Scientist: The target is a phospholipid/glycerol acyltransferase domain-containing protein from Bacteroidales.

Target sequence: MKYLARFIMWLAGWRYKGELPQVKKAVIISVPHTSNWDFVWGELAFLSQGIPAYILMKKEFFFFPLGLLLRALRVIPVDRGKKDSHLVQQMIAEFNKRDSMYLCITPEGSRKKRKKWKKGFLVIAKAAGVPVYLGRIDYKEKFCEIGPLFYPTEDVEADLNYIMQTYKDAHPKHPEQFSWGED

Starting minibinder: SRKRRIRGELALLMFAQFIIVFGQMLDDDDDDDDGFTPEEREMMIEEFKEMVVFFEKVLKELEKL

Here is the predicted structure of the unmutated complex.
Amino acid sequence: MKYLARFIMWLAGWRYKGELPQVKKAVIISVPHTSNWDFVWGELAFLSQGIPAYILMKKEFFFFPLGLLLRALRVIPVDRGKKDSHLVQQMIAEFNKRDSMYLCITPEGSRKKRKKWKKGFLVIAKAAGVPVYLGRIDYKEKFCEIGPLFYPTEDVEADLNYIMQTYKDAHPKHPEQFSWGED
Amino acid sequence: SRKRRIRGELALLMFAQFIIVFGQMLDDDDDDDDGFTPEEREMMIEEFKEMVVFFEKVLKELEKL
Repeated sequence: MKYLARFIMWLAGWRYKGELPQVKKAVIISVPHTSNWDFVWGELAFLSQGIPAYILMKKEFFFFPLGLLLRALRVIPVDRGKKDSHLVQQMIAEFNKRDSMYLCITPEGSRKKRKKWKKGFLVIAKAAGVPVYLGRIDYKEKFCEIGPLFYPTEDVEADLNYIMQTYKDAHPKHPEQFSWGED
Repeated sequence: SRKRRIRGELALLMFAQFIIVFGQMLDDDDDDDDGFTPEEREMMIEEFKEMVVFFEKVLKELEKL
């Protein structure tokens, strides 16, 4: 699987840029997110480097036999009907189960033009005591990277603003759908 | 055989990619809770078609090996 992912990326002219993760546990954000292709290149990049990436999906998809497949793909079921505090506690528990875990989150959501970034990734990272990798998918240079580490502070709003500004020169697949906090 | 194993791995990778993409699209909690606009739906369909075409090209290149 690793070498097939590398072959596919090489064939398409895509590459993984930078170093492997230097910490065992982190949140990785994947930004910009304007296209379903972002999931393809992001997943291929993780597979090509052997990075154990986990994603979240609502628990309603975890019926037999699909639930078994999703768990094998490192997808974690979540109850979207519960308060955000329940999600945070669940993620702390998931991080504590493992020696290494990278939780992948797309903070922009699905509606790019008018959506503000969601703060959930910062809340989870802060509560779990893990840093955030500022991941990037770039369609101009055709690369994926996990990016630099960011350590959450006590000021979530300032943290979010700072992170959003690091993406002002990003190259998404659909630039008209990306917002980095410009007013 | 080696070629059968590689084709099996490609099929599994393609299936996993489409399941994850489709699941993430349906797991989306839009603020308006109104689902996808016709324009968003057309973009998603077109991107799925592009993905099929791309993986067909991958298969053809693997057959050359």

Every structure and effect on binding here is computed, not measured.

What happens when the binder takes A16P, E50K, F54V and F55N?

Colleague: That mutant comes out far behind in the prediction and cannot be placed reliably. In the parent, Phe54 nestles among the target's Ile8, Ala12, Trp37 and Trp41, and Glu50 hydrogen-bonds to that tryptophan at 37. Valine is smaller, lysine reverses the charge, and proline may disrupt the first helix, but no single change can be blamed.

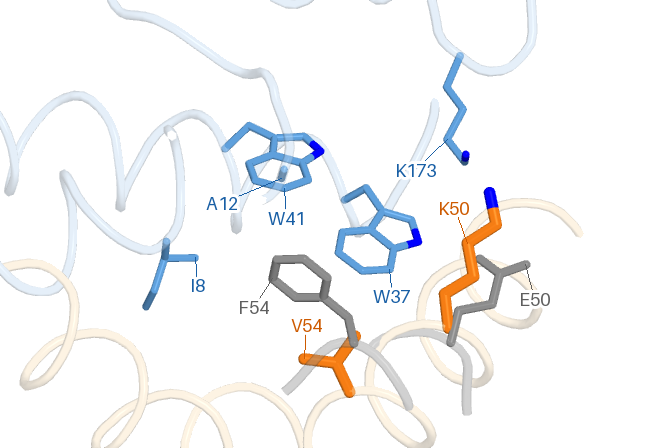
F54V and E50K overlaid on the parent's pose near target Ile8, Ala12, Trp37 and Trp41, with old side chains gray, new ones orange and target residues blue. Throughout, dashed lines are the polar contacts of just the one model drawn; the description keeps to bonds found in a majority of the models.

Scientist: What about M43E, in the second helix?

Colleague: It scores level with the parent, which we keep. Methionine rests against the target's His174 and Gln177, while glutamate only grazes them, so that contact seems dispensable.

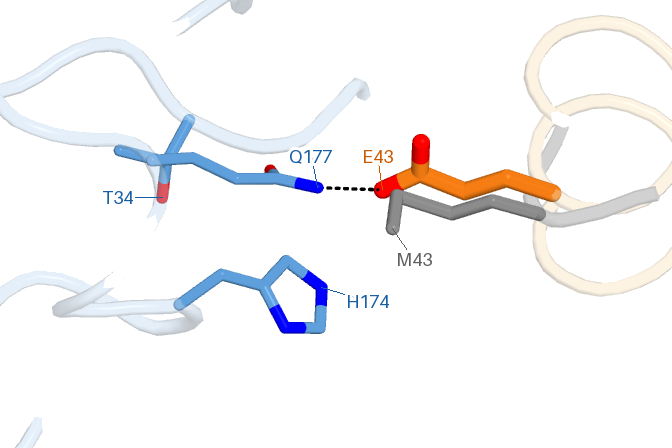
M43E beside target Thr34, His174 and Gln177.

Scientist: And D28E, in the first helix?

Colleague: It is predicted to strengthen binding greatly, and becomes the parent. Aspartate simply lies against the target's Ser110. Glutamate keeps that contact, hydrogen-bonds to target His33 and the Arg111 backbone, and forms a salt bridge with Arg111. The extra methylene probably brings the carboxylate within reach of these loops.

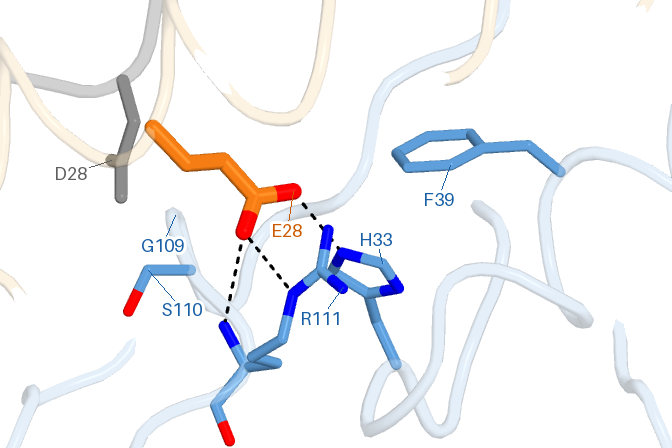
D28E with target His33, Ser110 and Arg111.

Scientist: How does M43R fare?

Colleague: The prediction hardly moves, so Met43 stays. Arginine still touches the target's His174, adding a salt bridge to Glu176 and a hydrogen bond to Gln177. Either charge is tolerated here, and the new contacts bring no evident benefit.

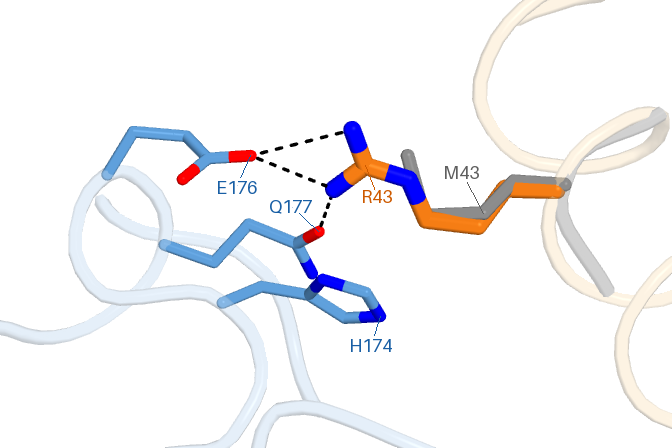
M43R near target His174, Glu176 and Gln177.

Scientist: What does D27A do?

Colleague: It is inferior by the score, and is dropped. Aspartate hydrogen-bonds to the backbone of the target's Lys58 and pairs with its Arg80. Alanine can do neither, which suggests this spot needs a polar group.

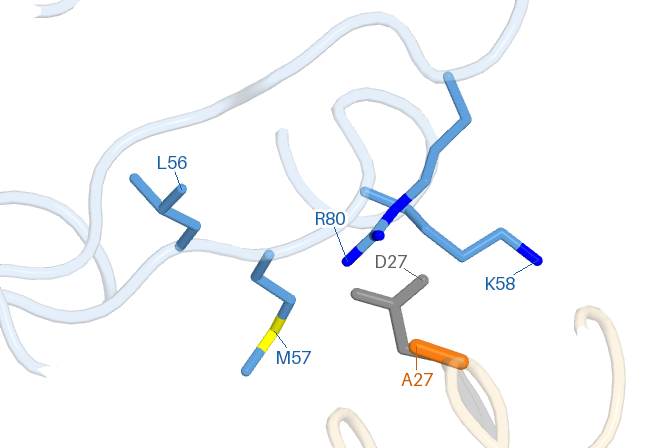
D27A beside target Lys58 and Arg80.

Scientist: Suppose we combine L26M, E40V, M51F and E61P?

Colleague: The parent stays, as these are predicted to weaken binding sharply. Met26 still meets the target's Phe61, and Phe51 its Trp37 and Val40. However, Val40 on the binder loses glutamate's salt bridge to target Lys112, and Pro61 gives up target Leu11 and may distort the second helix. Their shares are unclear.

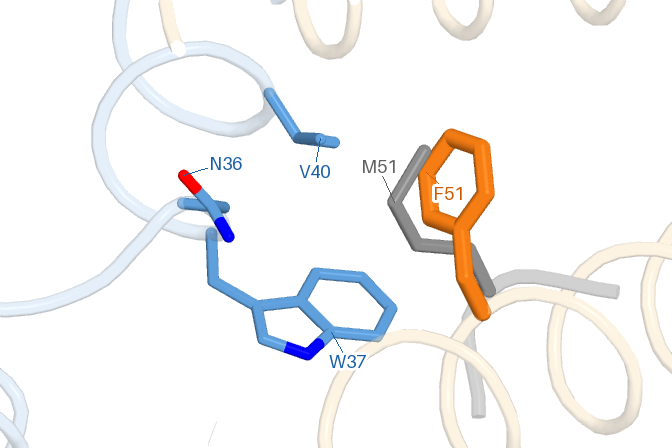
M51F against target Asn36, Trp37 and Val40.

Scientist: And L26I, E47K, E50M and M51I?

Colleague: That mutant falls far behind, with no dependable predicted placement, and is discarded. The parent's Glu47 hydrogen-bonds to the target's Ser35, His174 and Asn36 backbone, and its Glu50 to Trp37. Removing both carboxylates plausibly undoes this network, though the two isoleucines could also matter.

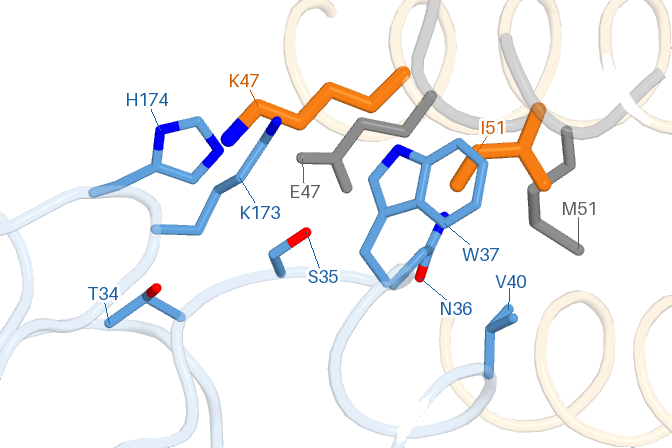
E47K and M51I overlaid on the parent's pose near target Ser35, Asn36, Trp37, Val40 and His174.

Scientist: What about G23Y, Q24M, D31E and F54I?

Colleague: By the score it is much inferior, so the parent stands. Tyr23 reaches the target's Met57, Phe61 and Leu66, and Glu31 pairs with its Arg80. But Met24 loses glutamine's hydrogen bond to the target's Leu56 backbone, and Ile54 retains only Trp37 from phenylalanine's pocket. Those losses may outweigh the gains.

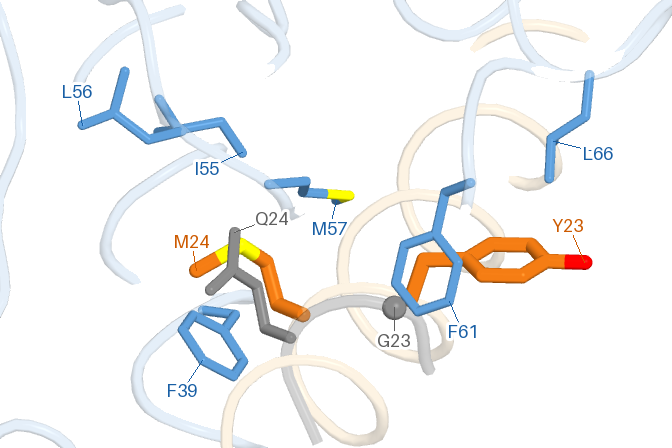
Q24M and G23Y among target Phe39, Leu56, Met57, Phe61 and Leu66.

Scientist: Does G8K matter?

Colleague: It ties with the parent in the prediction and is not adopted. Neither glycine nor lysine makes lasting contact with the target from this part of the first helix.

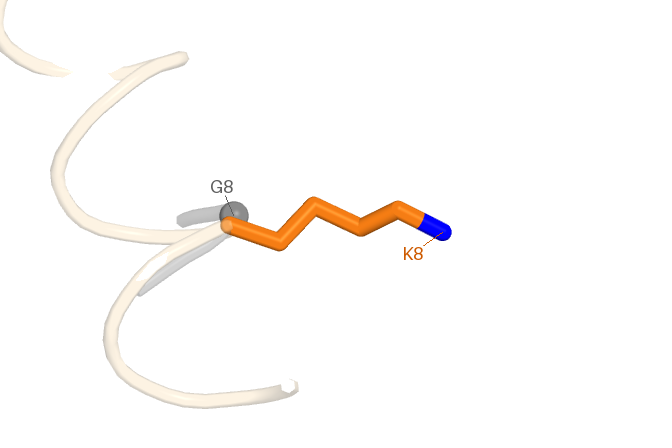
G8K, with no target residue close enough to draw.

Scientist: And G23L?

Colleague: Predicted binding is about unchanged, so we keep glycine. Leucine fills space against the target's Met57, Phe61, Leu66 and Leu70, but the binder's Ile19 and Leu26 lose hydrophobic contacts and its Gln24 loses the bond to target Leu56. The effects may cancel.

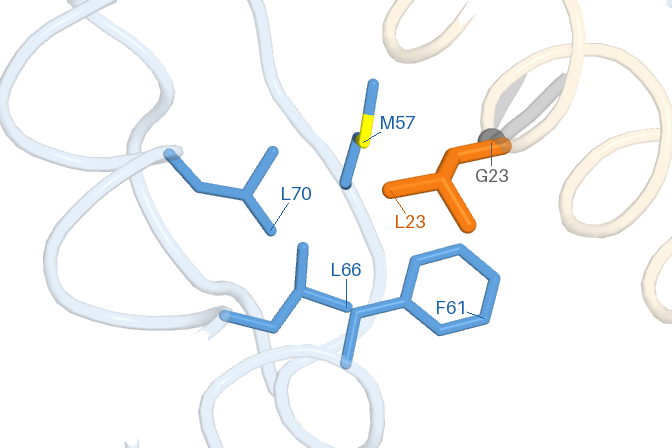
G23L among target Met57, Phe61, Leu66 and Leu70.

Scientist: What comes of V58Y, in the second helix?

Colleague: A large predicted weakening, so valine stays. It sits against the target's Ile8 and Leu11, whereas tyrosine keeps only Leu11. The binder's Leu13, Glu61 and Leu65 also lose contacts with that target helix, as though the ring were too bulky for the gap.

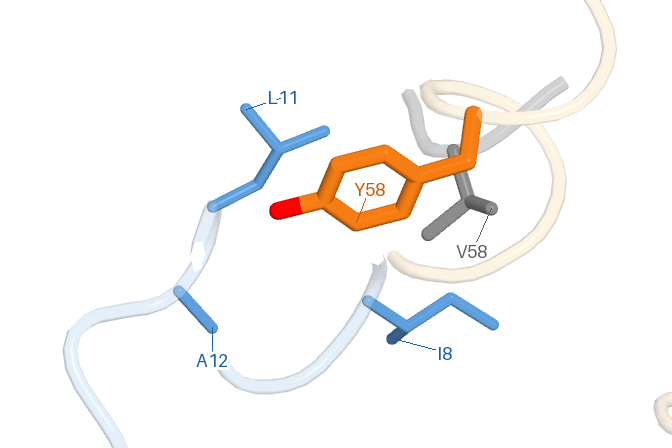
V58Y beside target Ile8, Leu11 and Ala12.

Scientist: How about Q17H, E28D, M43Q and M44A together?

Colleague: They come out far behind in the prediction and are set aside. His17 and Gln43 gain hydrogen bonds, but Ala44 loses methionine's contact with the target's Arg111. Asp28 pairs with that arginine yet misses its backbone and target His33. Since this reverses the earlier gain at 28, it is a likely contributor.

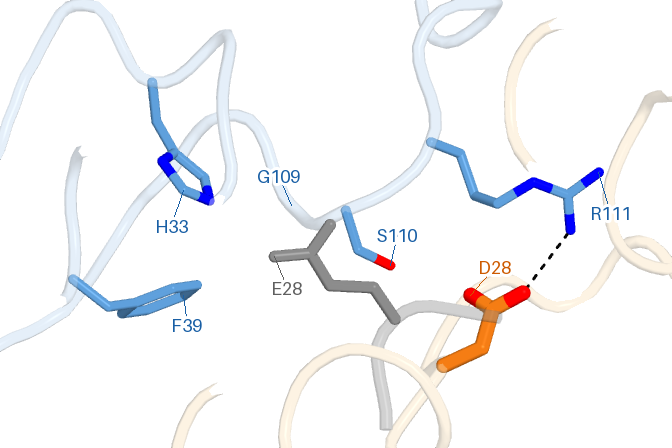
E28D with target His33, Ser110 and Arg111.

Scientist: And Q17L, V21S, G23L and D27Q?

Colleague: This mutant is superior by the score and becomes the parent. Glutamine at 17 touched only the target's Glu43, while leucine also reaches its hydrophobic Val40 and Leu44. Ser21 trades valine's contacts with target Asn36 and Phe39 for a hydrogen bond to the Asn36 backbone. Gln27 gives up the salt bridge to target Arg80, but keeps the Lys58 backbone bond and meets Met57 and Phe61. Leu23 occupies the same hydrophobic patch as before. It was neutral alone, so the gain probably needs at least one of the others.

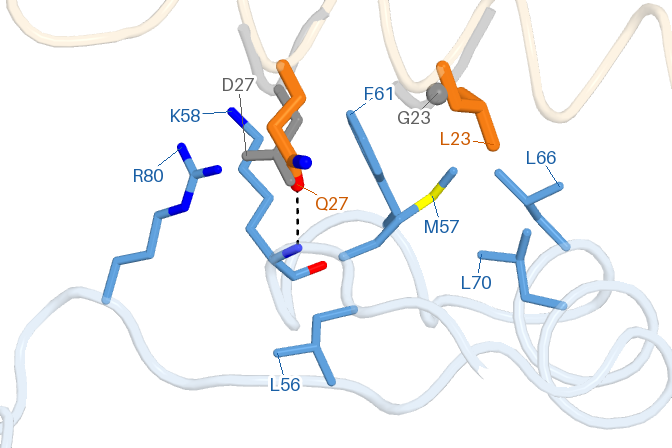
D27Q and G23L near target Met57, Lys58, Phe61, Leu66, Leu70 and Arg80.

Scientist: What does S21I do to that parent?

Colleague: It is predicted to weaken binding, and serine remains. Isoleucine touches the target's Asn36 and Phe39 but cannot supply serine's hydrogen bond to the backbone. In this parent, a small hydroxyl seems more useful than hydrophobic bulk.

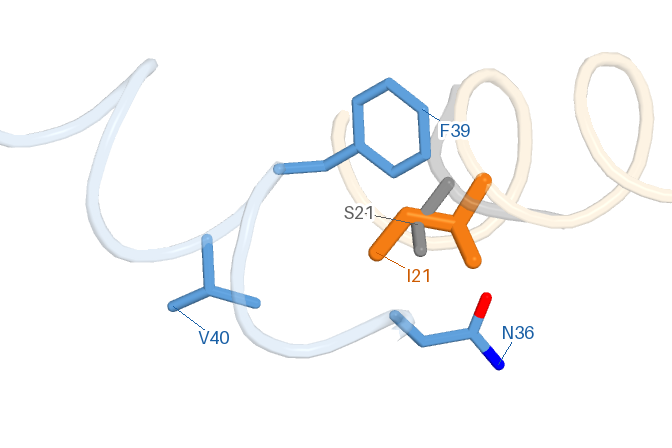
S21I beside target Asn36, Phe39 and Val40.

Scientist: What about L26F, Q27E, E47W and L62I?

Colleague: The mutant is far inferior by the score and goes no further. Phe26 only skims the target, Ile62 keeps leucine's contact with target Phe7, and Glu27 restores the salt bridge to target Arg80. Trp47 lies against the target's Asn36 and Trp37 but loses all of glutamate's hydrogen bonds, making it the main suspect.

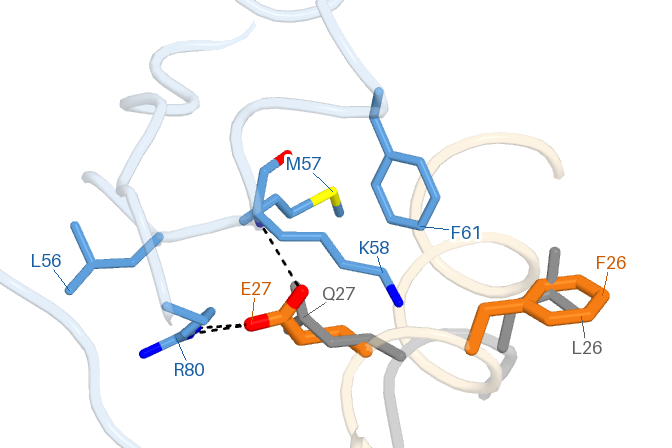
Q27E and L26F near target Met57, Lys58, Phe61 and Arg80.

Scientist: And D31Q, in the binder's loop?

Colleague: The two come out even in the prediction, so Asp31 stays. A salt bridge to the target's Arg80 gives way to a hydrogen bond with its Gly109 backbone, apparently a fair exchange.

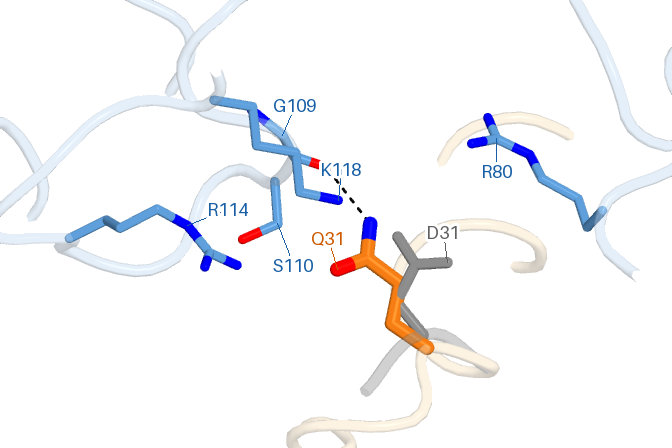
D31Q near target Arg80 and Gly109.

Scientist: What is the effect of E47V?

Colleague: Predicted binding weakens greatly, and no trustworthy arrangement emerges. Valine's side chain cannot make glutamate's hydrogen bonds to the target's Ser35, Asn36 and His174. This change stands alone, so it is the clearest evidence that Glu47 anchors the binder.

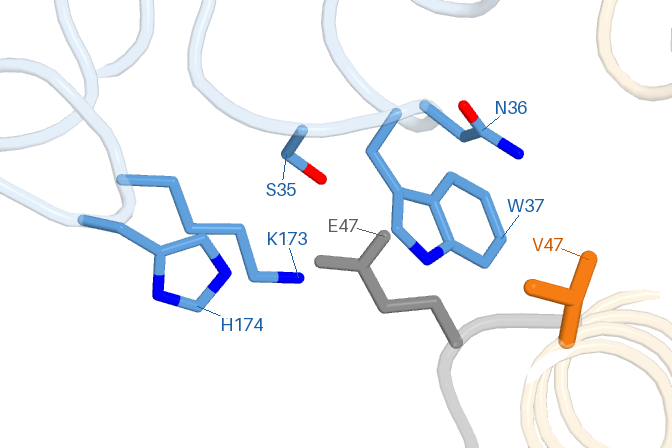
E47V near target Ser35, Asn36, Trp37 and His174.

Scientist: Which design is best overall?

Colleague: The one carrying D28E plus Q17L, V21S, G23L and D27Q. It comes out far ahead of the start, with a confidently predicted interface.

Its sequence is: SRKRRIRGELALLMFALFIISFLQMLQEDDDDDDGFTPEEREMMIEEFKEMVVFFEKVLKELEKL

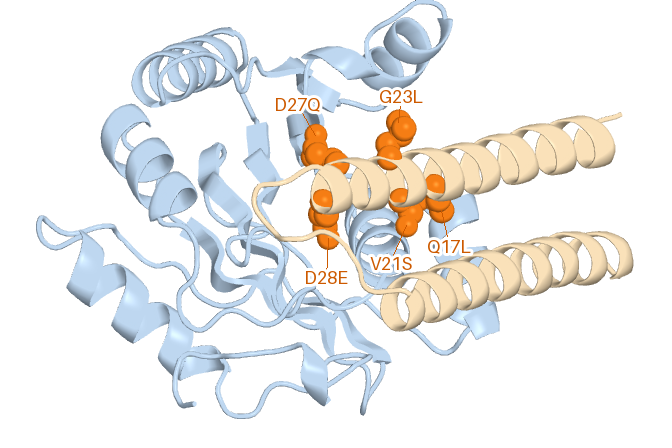
The final complex, with the target pale blue, the binder pale orange and side chains differing from the start as orange spheres.

Scientist: So what does this target want from a binder?

Colleague: The predictions favor polar anchors beside well-fitted hydrophobic surfaces. The binder's Glu47 serves the target's Ser35, Asn36 and His174, and its Glu28 reaches His33 and Arg111. Binder position 27 suits a polar side chain that bonds to the target's Lys58 backbone, and position 21 prefers serine to isoleucine.

For the hydrophobic surfaces, they favor a compact valine at binder position 58, against target Ile8 and Leu11. The binder's Phe54, by target Trp37 and Trp41, and Leu17, by target Val40 and Leu44, also look useful, though neither is tested alone. Binder positions 8, 23, 31 and 43 tolerate the single changes tried.

They disfavor replacing Glu47, shortening Glu28, alanine at 27, tyrosine at 58 and, less certainly, prolines within the helices. Extra contacts alone do not ensure a better prediction, especially when they cost the anchors their hydrogen bonds.